# Nanobody design review: a Caudoviricetes helix-turn-helix protein

Target, a helix-turn-helix DNA binding domain protein from unclassified Caudoviricetes: MTGESVITDEQLDEWEAQNVHRGNKAAAPILRELTPEQRTVAVAEAHTRMNLSAGWNYSGAVWQAVQDLKAGRTPCLDAAADYRKRENERTGR

Starting binder, a 122-residue nanobody (VHH): QVQLVESGGGSVQAGGSLRLSCAASGSTFSILRIGWYRQAPGKQRELVAAIMPFGLLEYADFVKGRFTISRDNAKNTVYLQMNSLKPEDTAVYYCKAIAPDEEDDDGYEDYWGQGTQVTVSS

The predicted pose of the binder on its target:
Amino acid sequence: MTGESVITDEQLDEWEAQNVHRGNKAAAPILRELTPEQRTVAVAEAHTRMNLSAGWNYSGAVWQAVQDLKAGRTPCLDAAADYRKRENERTGR
Amino acid sequence: QVQLVESGGGSVQAGGSLRLSCAASGSTFSILRIGWYRQAPGKQRELVAAIMPFGLLEYADFVKGRFTISRDNAKNTVYLQMNSLKPEDTAVYYCKAIAPDEEDDDGYEDYWGQGTQVTVSS
């Protein structure tokens, strides 16, 4: 993601109010435990997890990202970055 | 289910501008992520820009501030404003959305448009 982006309480409220799908909607209260900056990292980790693995609903992926961040970890982002680094070296990109 | 229809592609000289539109219909309020990918002949499809949950925006590094993604919720339409176009931006541009599968409460699916050609001449 380019530029500095944070997820504010207002944006969580808007998301929760606008989403009708229960799994999407439930992500907002889970993220409230984090600072606005940490929420951005957790969302990125959750989306990466869903890209890497089948069977995750969004609120579950977000919950796992929050737990991992509290432990100082971003395993899915780390794995994706490592893969991209290897691909860039292989292709010269 | 989500349906996506792209428009706004065409031919333009280098340095020019185009605005792509992606009209979404169906269960649009369930979309987690919607954005643009592109594919040039002989190359893999690559992310250009996306609107993420909670108002976050994502841009590929090669965009370097030349493109802007935006959304008009009243029209259920996502836009890609492309400025300072270069010949290397020539590609088919696809709209992609990620949204829940209505048949599986835990499943999420990719939905793709048909693509719109962008050609940038020297």
């Amino acid at each position: 993601m380019t530029g500095e982006s944070v997820i504010t309480d207002e944006q969580l409220d808007e998301w929760e109010a606008q989403n009708v799908h229960r799994g999407n909607k439930a992500a907002a209260p889970i993220l409230r435990e984090l600072t606005p900056e940490q929420r951005t990292v957790a969302v990125a980790e959750a989306h990466t997890r869903m890209n890497l693995s089948a069977g995750w609903n969004y609120s579950g992926a977000v919950w796992q990202a929050v737990q991992d961040l509290k432990a100082g970890r971003t395993p899915c982002l780390d794995a994706a970055a490592d893969y991209r680094k290897r691909e860039n070296e292989r292709t010269g990109r | 289910q989500v349906q996506l229809v792209e428009s706004g592609g065409g031919s333009v000289q280098a340095g020019g501008s185009l605005r792509l539109s992606c009209a979404a219909s169906g269960s649009t309020f369930s979309i987690l992520r919607i954005g643009w990918y592109r594919q040039a002949p002989g190359k893999q499809r690559e992310l250009v820009a996306a609107i993420m949950p909670f108002g976050l925006l994502e841009y590929a590094d090669f965009v370097k501030g030349r493109f802007t993604i935006s959304r008009d919720n009243a029209k259920n339409t996502v836009y890609l404003q492309m400025n300072s176009l270069k010949p290397e931006d020539t590609a088919v541009y696809y709209c992609k959305a990620i949204a829940p599968d209505e048949e599986d409460d835990d499943g999420y699916e990719d939905y793709w448009g048909q693509g719109t050609q962008v050609t940038v001449s020297s």

The site is largely helical. Binder L32 in CDR1 and P53, F54 and L56 in CDR2 cover a mostly nonpolar surface that includes target I7, W15, V43, H47, M50 and Y58. CDR3 reaches the more polar target H21, N24 and N57, while framework E46 forms a salt bridge with target R93.

Numbering is sequential along each chain and follows no antibody scheme. Each variant is built on the parent, the best design so far. All structures and outcomes here are computed predictions, and real binding may differ.

## CDR2 and its flanking loops

Relative to the parent, P53G with L57Y makes the predicted interaction stronger. Binder G53 gives up the proline's contacts with target H47 and Y58 and only grazes W15. Binder Y57, however, forms a backbone-to-backbone hydrogen bond with target T2, where leucine merely brushed M1. That bond or the freer glycine backbone may help, but the two replacements cannot be judged separately. Both are carried forward.

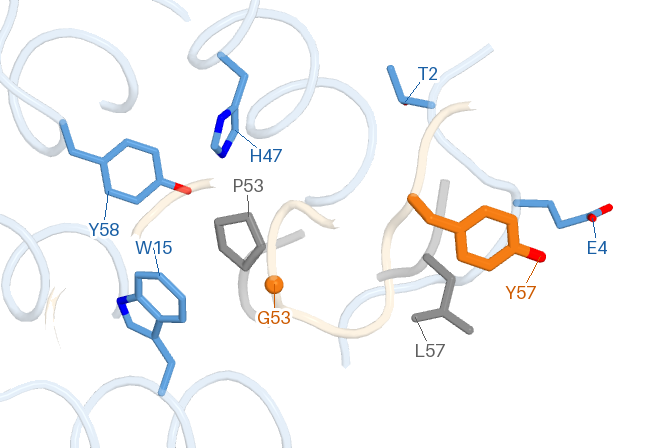
Binder L57Y and P53G, with old side chains in gray, new ones in orange, and target T2, E4, W15, H47 and Y58 in blue. Dashes in these pictures mark polar contacts in a single prediction; the text follows the consensus of the predictions, so the two can differ.

The binder with F29L, L56I and Y108N is a far weaker predicted hit than the parent. Binder L29 still meets target V20, and binder I56 still meets target T40 and V43. Binder N108 trades the tyrosine's hydrogen bond to target N24 and its packing against M50, N57 and Y58 for a hydrogen bond to the target W56 backbone. Losing the ring is the likeliest cause, though it is not isolated.

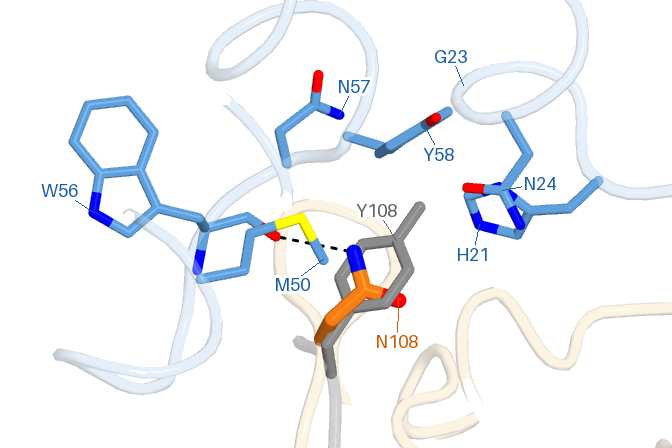
Binder Y108N beside target N24, M50, W56, N57 and Y58.

The Y57T form of the binder is expected to grip the target far less tightly. Binder Y57 bonds to target T2 through its backbone, which threonine could do in principle, yet the variant cannot be placed reliably on the target. The side chain seems to matter in this parent, for reasons the contacts do not reveal.

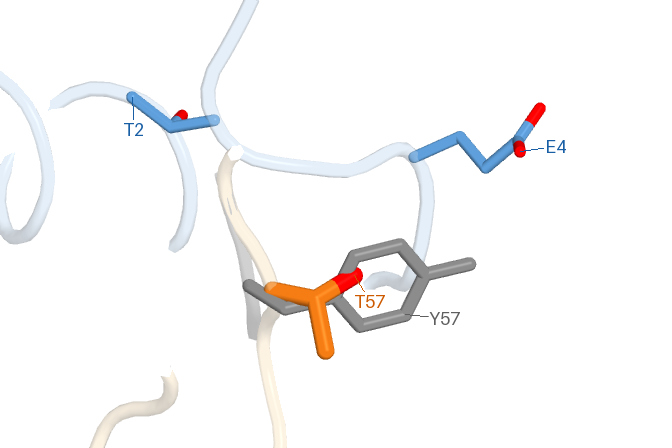
Binder Y57T, overlaid on the parent's pose, near target T2 and E4.

In the presence of L32V, G53D and D106T, modelled binding appears diminished. Binder V32 loses target W15 and M50 but keeps H47 and Y58, adding a backbone hydrogen bond to H47. Binder D53 hydrogen-bonds to target W15 and Y58, while position 106 stays marginal. Binder S30 also gains contact with target H21, and binder R33 and Y37 with target N51. Lost leucine packing or a partly buried charge may outweigh these gains, and the parent stays.

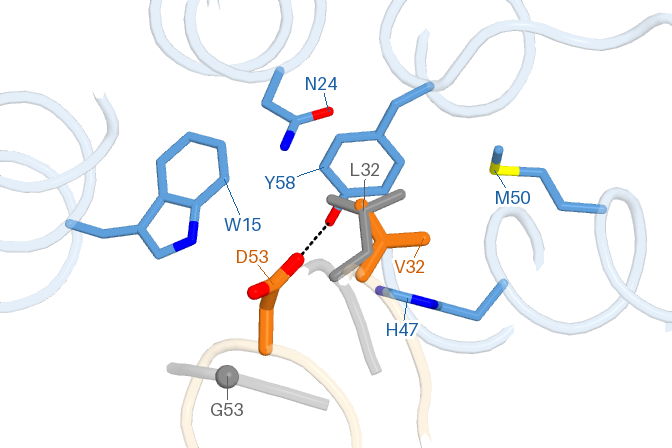
Binder L32V and G53D among target W15, N24, H47, M50 and Y58.

Adding G55H and L56I should make predicted binding far weaker. In the parent, binder G55 skims target Q11 and binder L56 rests against target T40 and V43; the variant has no dependable bound arrangement. Histidine may crowd a turn suited to glycine, but L56I also appears in an earlier, much weaker variant and could contribute.

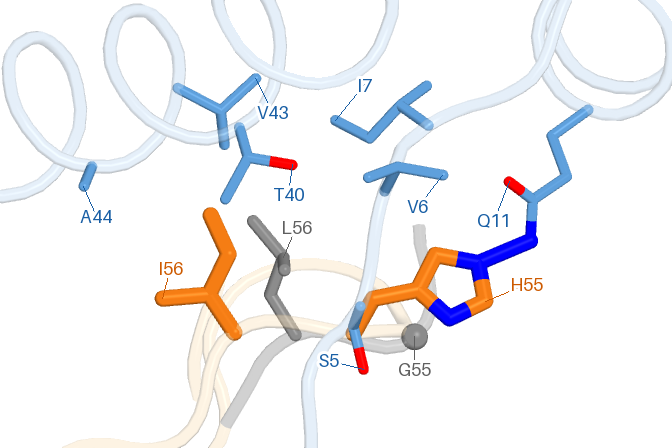
Binder L56I and G55H near target I7, Q11, T40 and V43.

With Y57D and Y59S, the binder is computed to underperform the parent by a wide margin, and its position on the target becomes uncertain. Binder Y57 supplies the backbone link to target T2, whereas binder Y59 has no stable target contact. Any cost at 59 would therefore probably be indirect, perhaps through support of the loop.

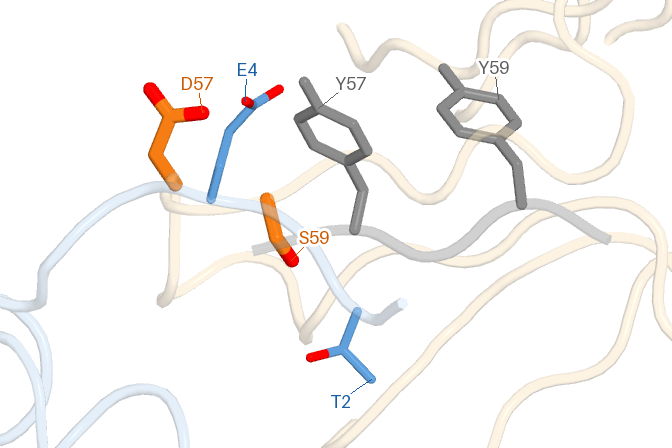
Binder Y57D and Y59S, superimposed on the parent's pose, with target T2 and E4.

## The surface around target W15, M50 and Y58

Relative to the parent, L32W, E58D and Y108F make the predicted interaction far weaker. No trustworthy complex emerges. Tryptophan may be too large for the space binder L32 fills among target W15, H47, M50 and Y58, and phenylalanine lacks the hydroxyl that probably links binder Y108 to target N24. Binder E58 has only a glancing contact with target T2 to lose.

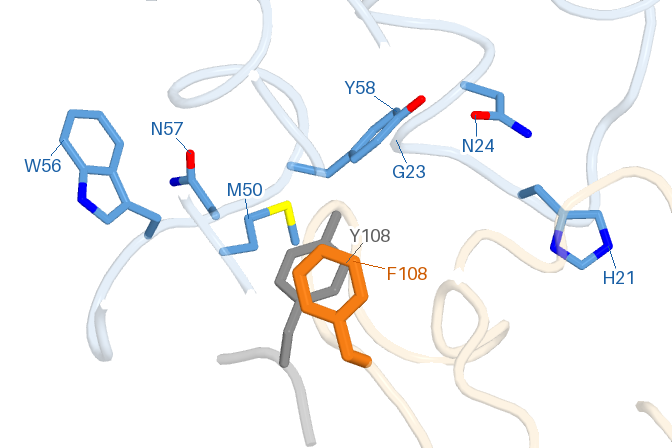
Binder Y108F with target N24, M50, N57 and Y58.

The binder with L32K alone is a much weaker predicted hit, with no well-defined placement. This replacement isolates position 32. Lysine brings a charge to the largely nonpolar patch of target W15, H47, M50 and Y58, where it would presumably shed water without finding an acidic partner.

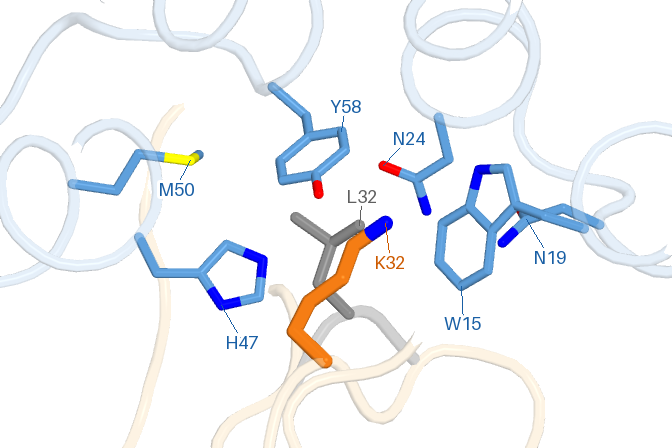
Binder L32K amid target W15, H47, M50 and Y58.

The form carrying G55N, D105Q and Y108N is expected to grip far less tightly. Its bound geometry is unresolved. In the parent, binder G55 and D105 only brush target Q11 and H21, respectively, while binder Y108 both packs and hydrogen-bonds. Loss of the tyrosine is again a plausible cause, although replacing the glycine could also strain CDR2.

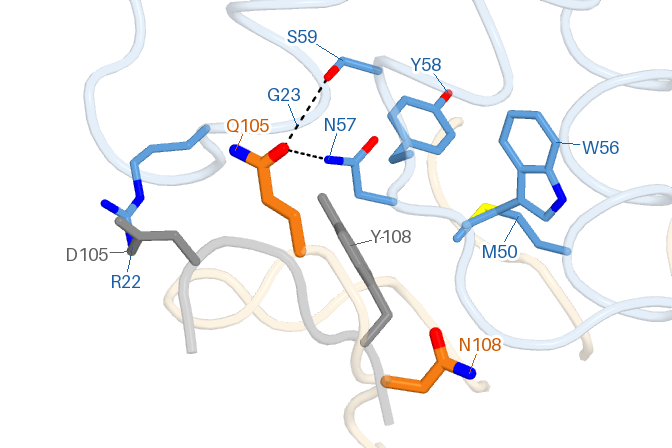
Binder Y108N and D105Q near target R22, M50, W56, N57 and Y58.

In the presence of F54Y, Y59I and Y108F, computed binding appears sharply diminished, and no reliable contacts can be read. The parent's F54 nestles among target I7, Q11, L12, W15, L31 and V43, where an added hydroxyl may be hard to accommodate. The variant also removes the hydroxyl at binder 108 and alters the noncontacting position 59, so the cause remains open.

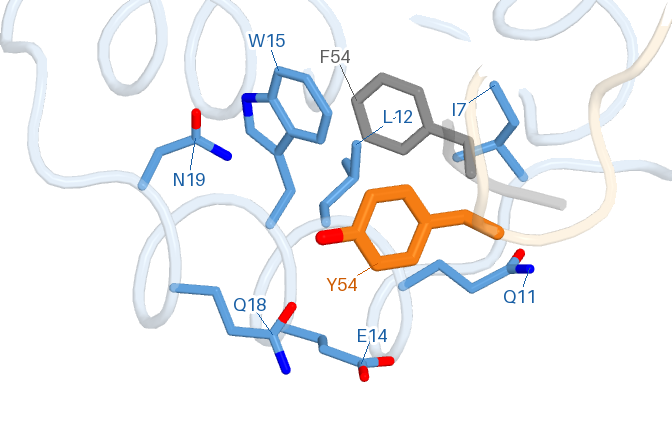
Binder F54Y, laid over the parent's pose, beside target I7, Q11, L12 and W15.

Adding S30G and F54G should make modelled binding far weaker. Binder S30 and F54 form backbone hydrogen bonds with target N24 and Q11, respectively, but the variant finds no convincing fit. Removing the phenyl ring probably empties the hydrophobic pocket, and two new glycines may also loosen the loops. None of these replacements is kept.

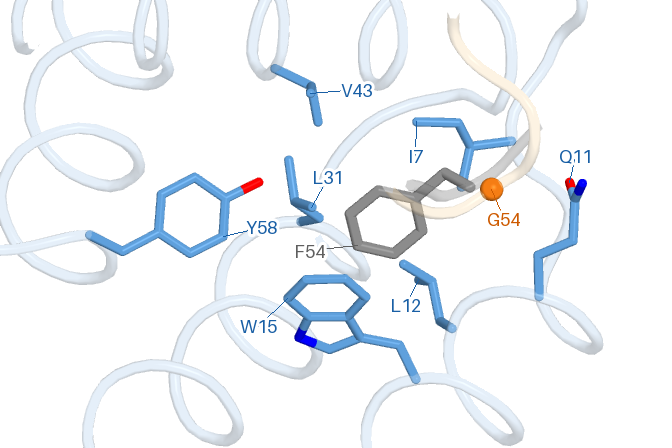
Binder F54G, overlaid on the parent's pose, with target I7, L12, W15, L31 and V43.

## The rim and the contacts near target H47

With E58H, the binder is predicted to perform about like the parent. Histidine lightly touches target M1 and T2, much as glutamate does T2, and binder R33 gains a hydrogen bond to target N51. The charge at this peripheral position seems to matter little, and the parent keeps E58.

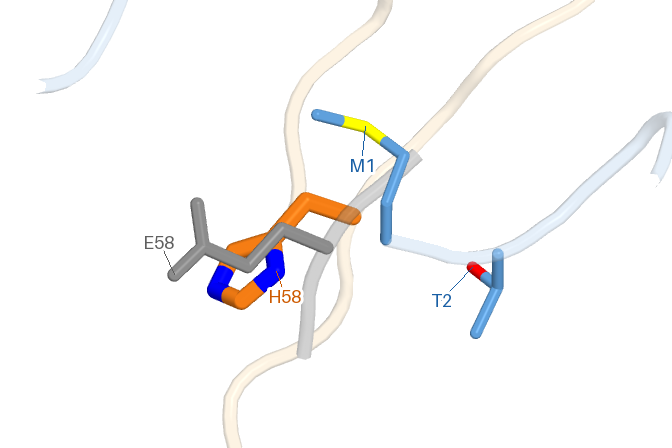
Binder E58H next to target M1 and T2.

Relative to the parent, F29S makes the predicted interaction stronger. Binder F29 lies against target V20, whereas serine only skims target N19 and V20. Meanwhile, binder Y108 gains packing against target H21. Removing a bulky ring at the rim may let neighbouring loops settle more favorably, and S29 is carried forward.

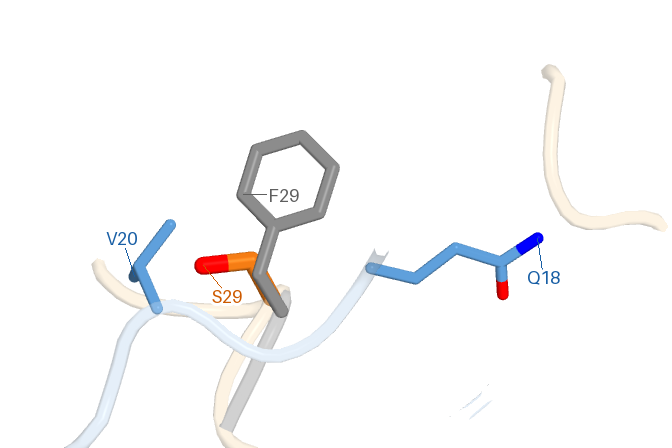
Binder F29S beside target Q18 and V20.

The binder with G53S, Y57T and I98L is a stronger predicted hit than this new parent. Where glycine hardly reached target W15, binder S53 fits against target W15 and Y58 and hydrogen-bonds to H47 and Y58, with a backbone bond to H47 as well. Binder L98 meets target M50, replacing a faint contact with N51.

There are losses too: binder T57 only grazes target M1 and T2, whereas this parent's Y57 leans on target G3, and binder F54 loses its backbone bond to target Q11. Because Y57T alone is strongly disfavored in the earlier parent, its effect appears to depend on the surrounding sequence. No single replacement can take the credit, and all three are kept.

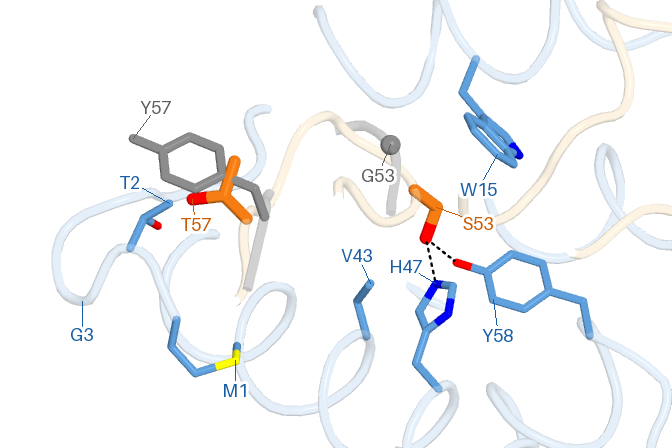
Binder G53S and Y57T with target M1, T2, G3, W15, H47 and Y58.

## The patches at target V43 and H21

The L56N form is expected to grip the target far less tightly, and it has no reliable placement. Binder L56 covers target I7, T40 and V43. Asparagine is similar in size but polar, which suggests that this patch needs a hydrocarbon side chain. Leucine stays.

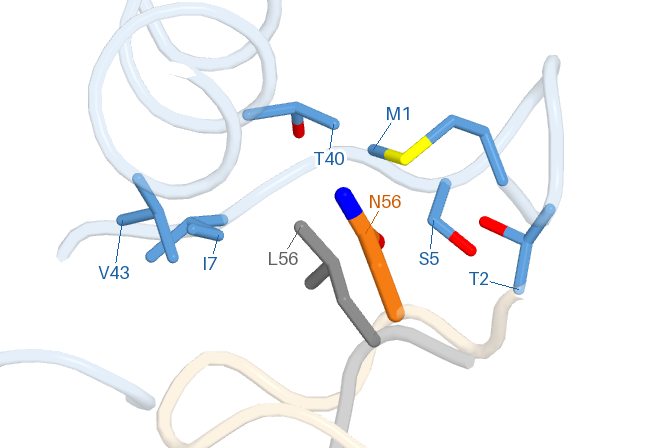
Binder L56N, superimposed on the parent's pose, near target I7, T40 and V43.

In the presence of P100W and D105W, predicted binding appears greatly diminished, leaving the complex poorly defined. In the parent, binder P100 sits against target H21, while binder D105 now makes a backbone hydrogen bond with H21 and a salt bridge with target R22. The tryptophans remove that charge pairing and may distort CDR3, so neither is kept.

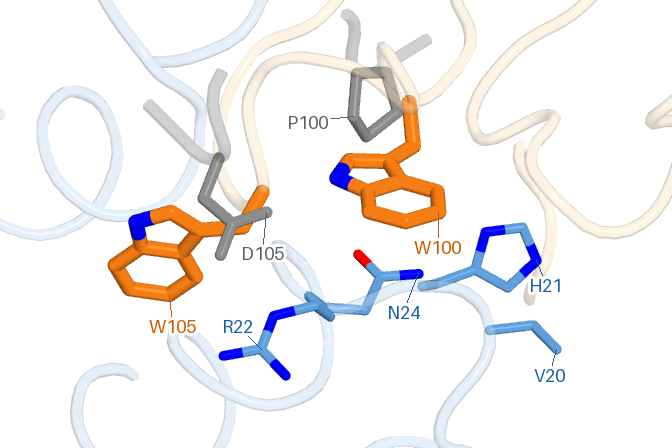
Binder P100W and D105W beside target V20, H21, R22 and N24.

## The whole interface

The best design overall carries F29S, P53S, L57T and I98L relative to the start. It is predicted to bind far better than the starting nanobody, and its interface is modelled with confidence.

Final sequence: QVQLVESGGGSVQAGGSLRLSCAASGSTSSILRIGWYRQAPGKQRELVAAIMSFGLTEYADFVKGRFTISRDNAKNTVYLQMNSLKPEDTAVYYCKALAPDEEDDDGYEDYWGQGTQVTVSS

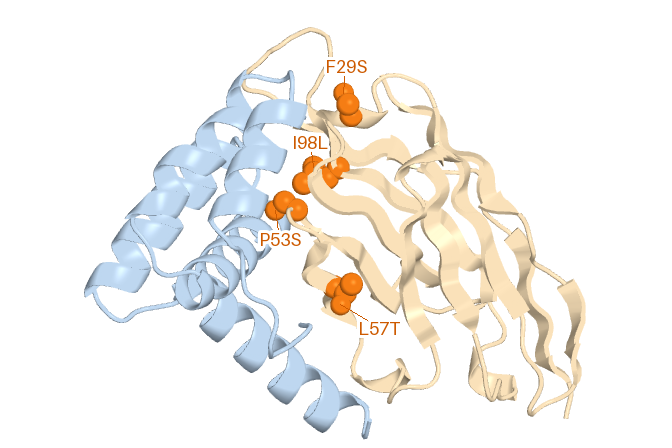
The whole final complex, with the target pale blue, the binder pale orange and side chains that differ from the start as orange spheres.

The predictions favor a hydrophobic core of binder L32, F54 and L56. L32 covers target W15, H47, M50 and Y58, F54 fills the pocket around target L12 and W15, and L56 covers target I7, T40 and V43. Alongside them, the best combination places a small, neutral hydrogen-bonding serine at binder 53 and a leucine at 98 against target M50.

Around this core, they favor tyrosine at binder 108 for both packing and a hydrogen bond to target N24, and serine over phenylalanine at binder 29. The best design also keeps the backbone bond from binder S30 to target N24, binder P100 against target H21, and acidic binder D105 and E46 opposite target R22 and R93. Binder 58 tolerates histidine, while the preference at 57 depends on context.

The clearest things to avoid are lysine at binder 32 and asparagine at 56, each disfavored alone. Resizing binder L32, replacing F54, G55 or Y108, and putting tryptophans at 100 and 105 also accompany weaker predicted binding, although that evidence comes only from combined replacements.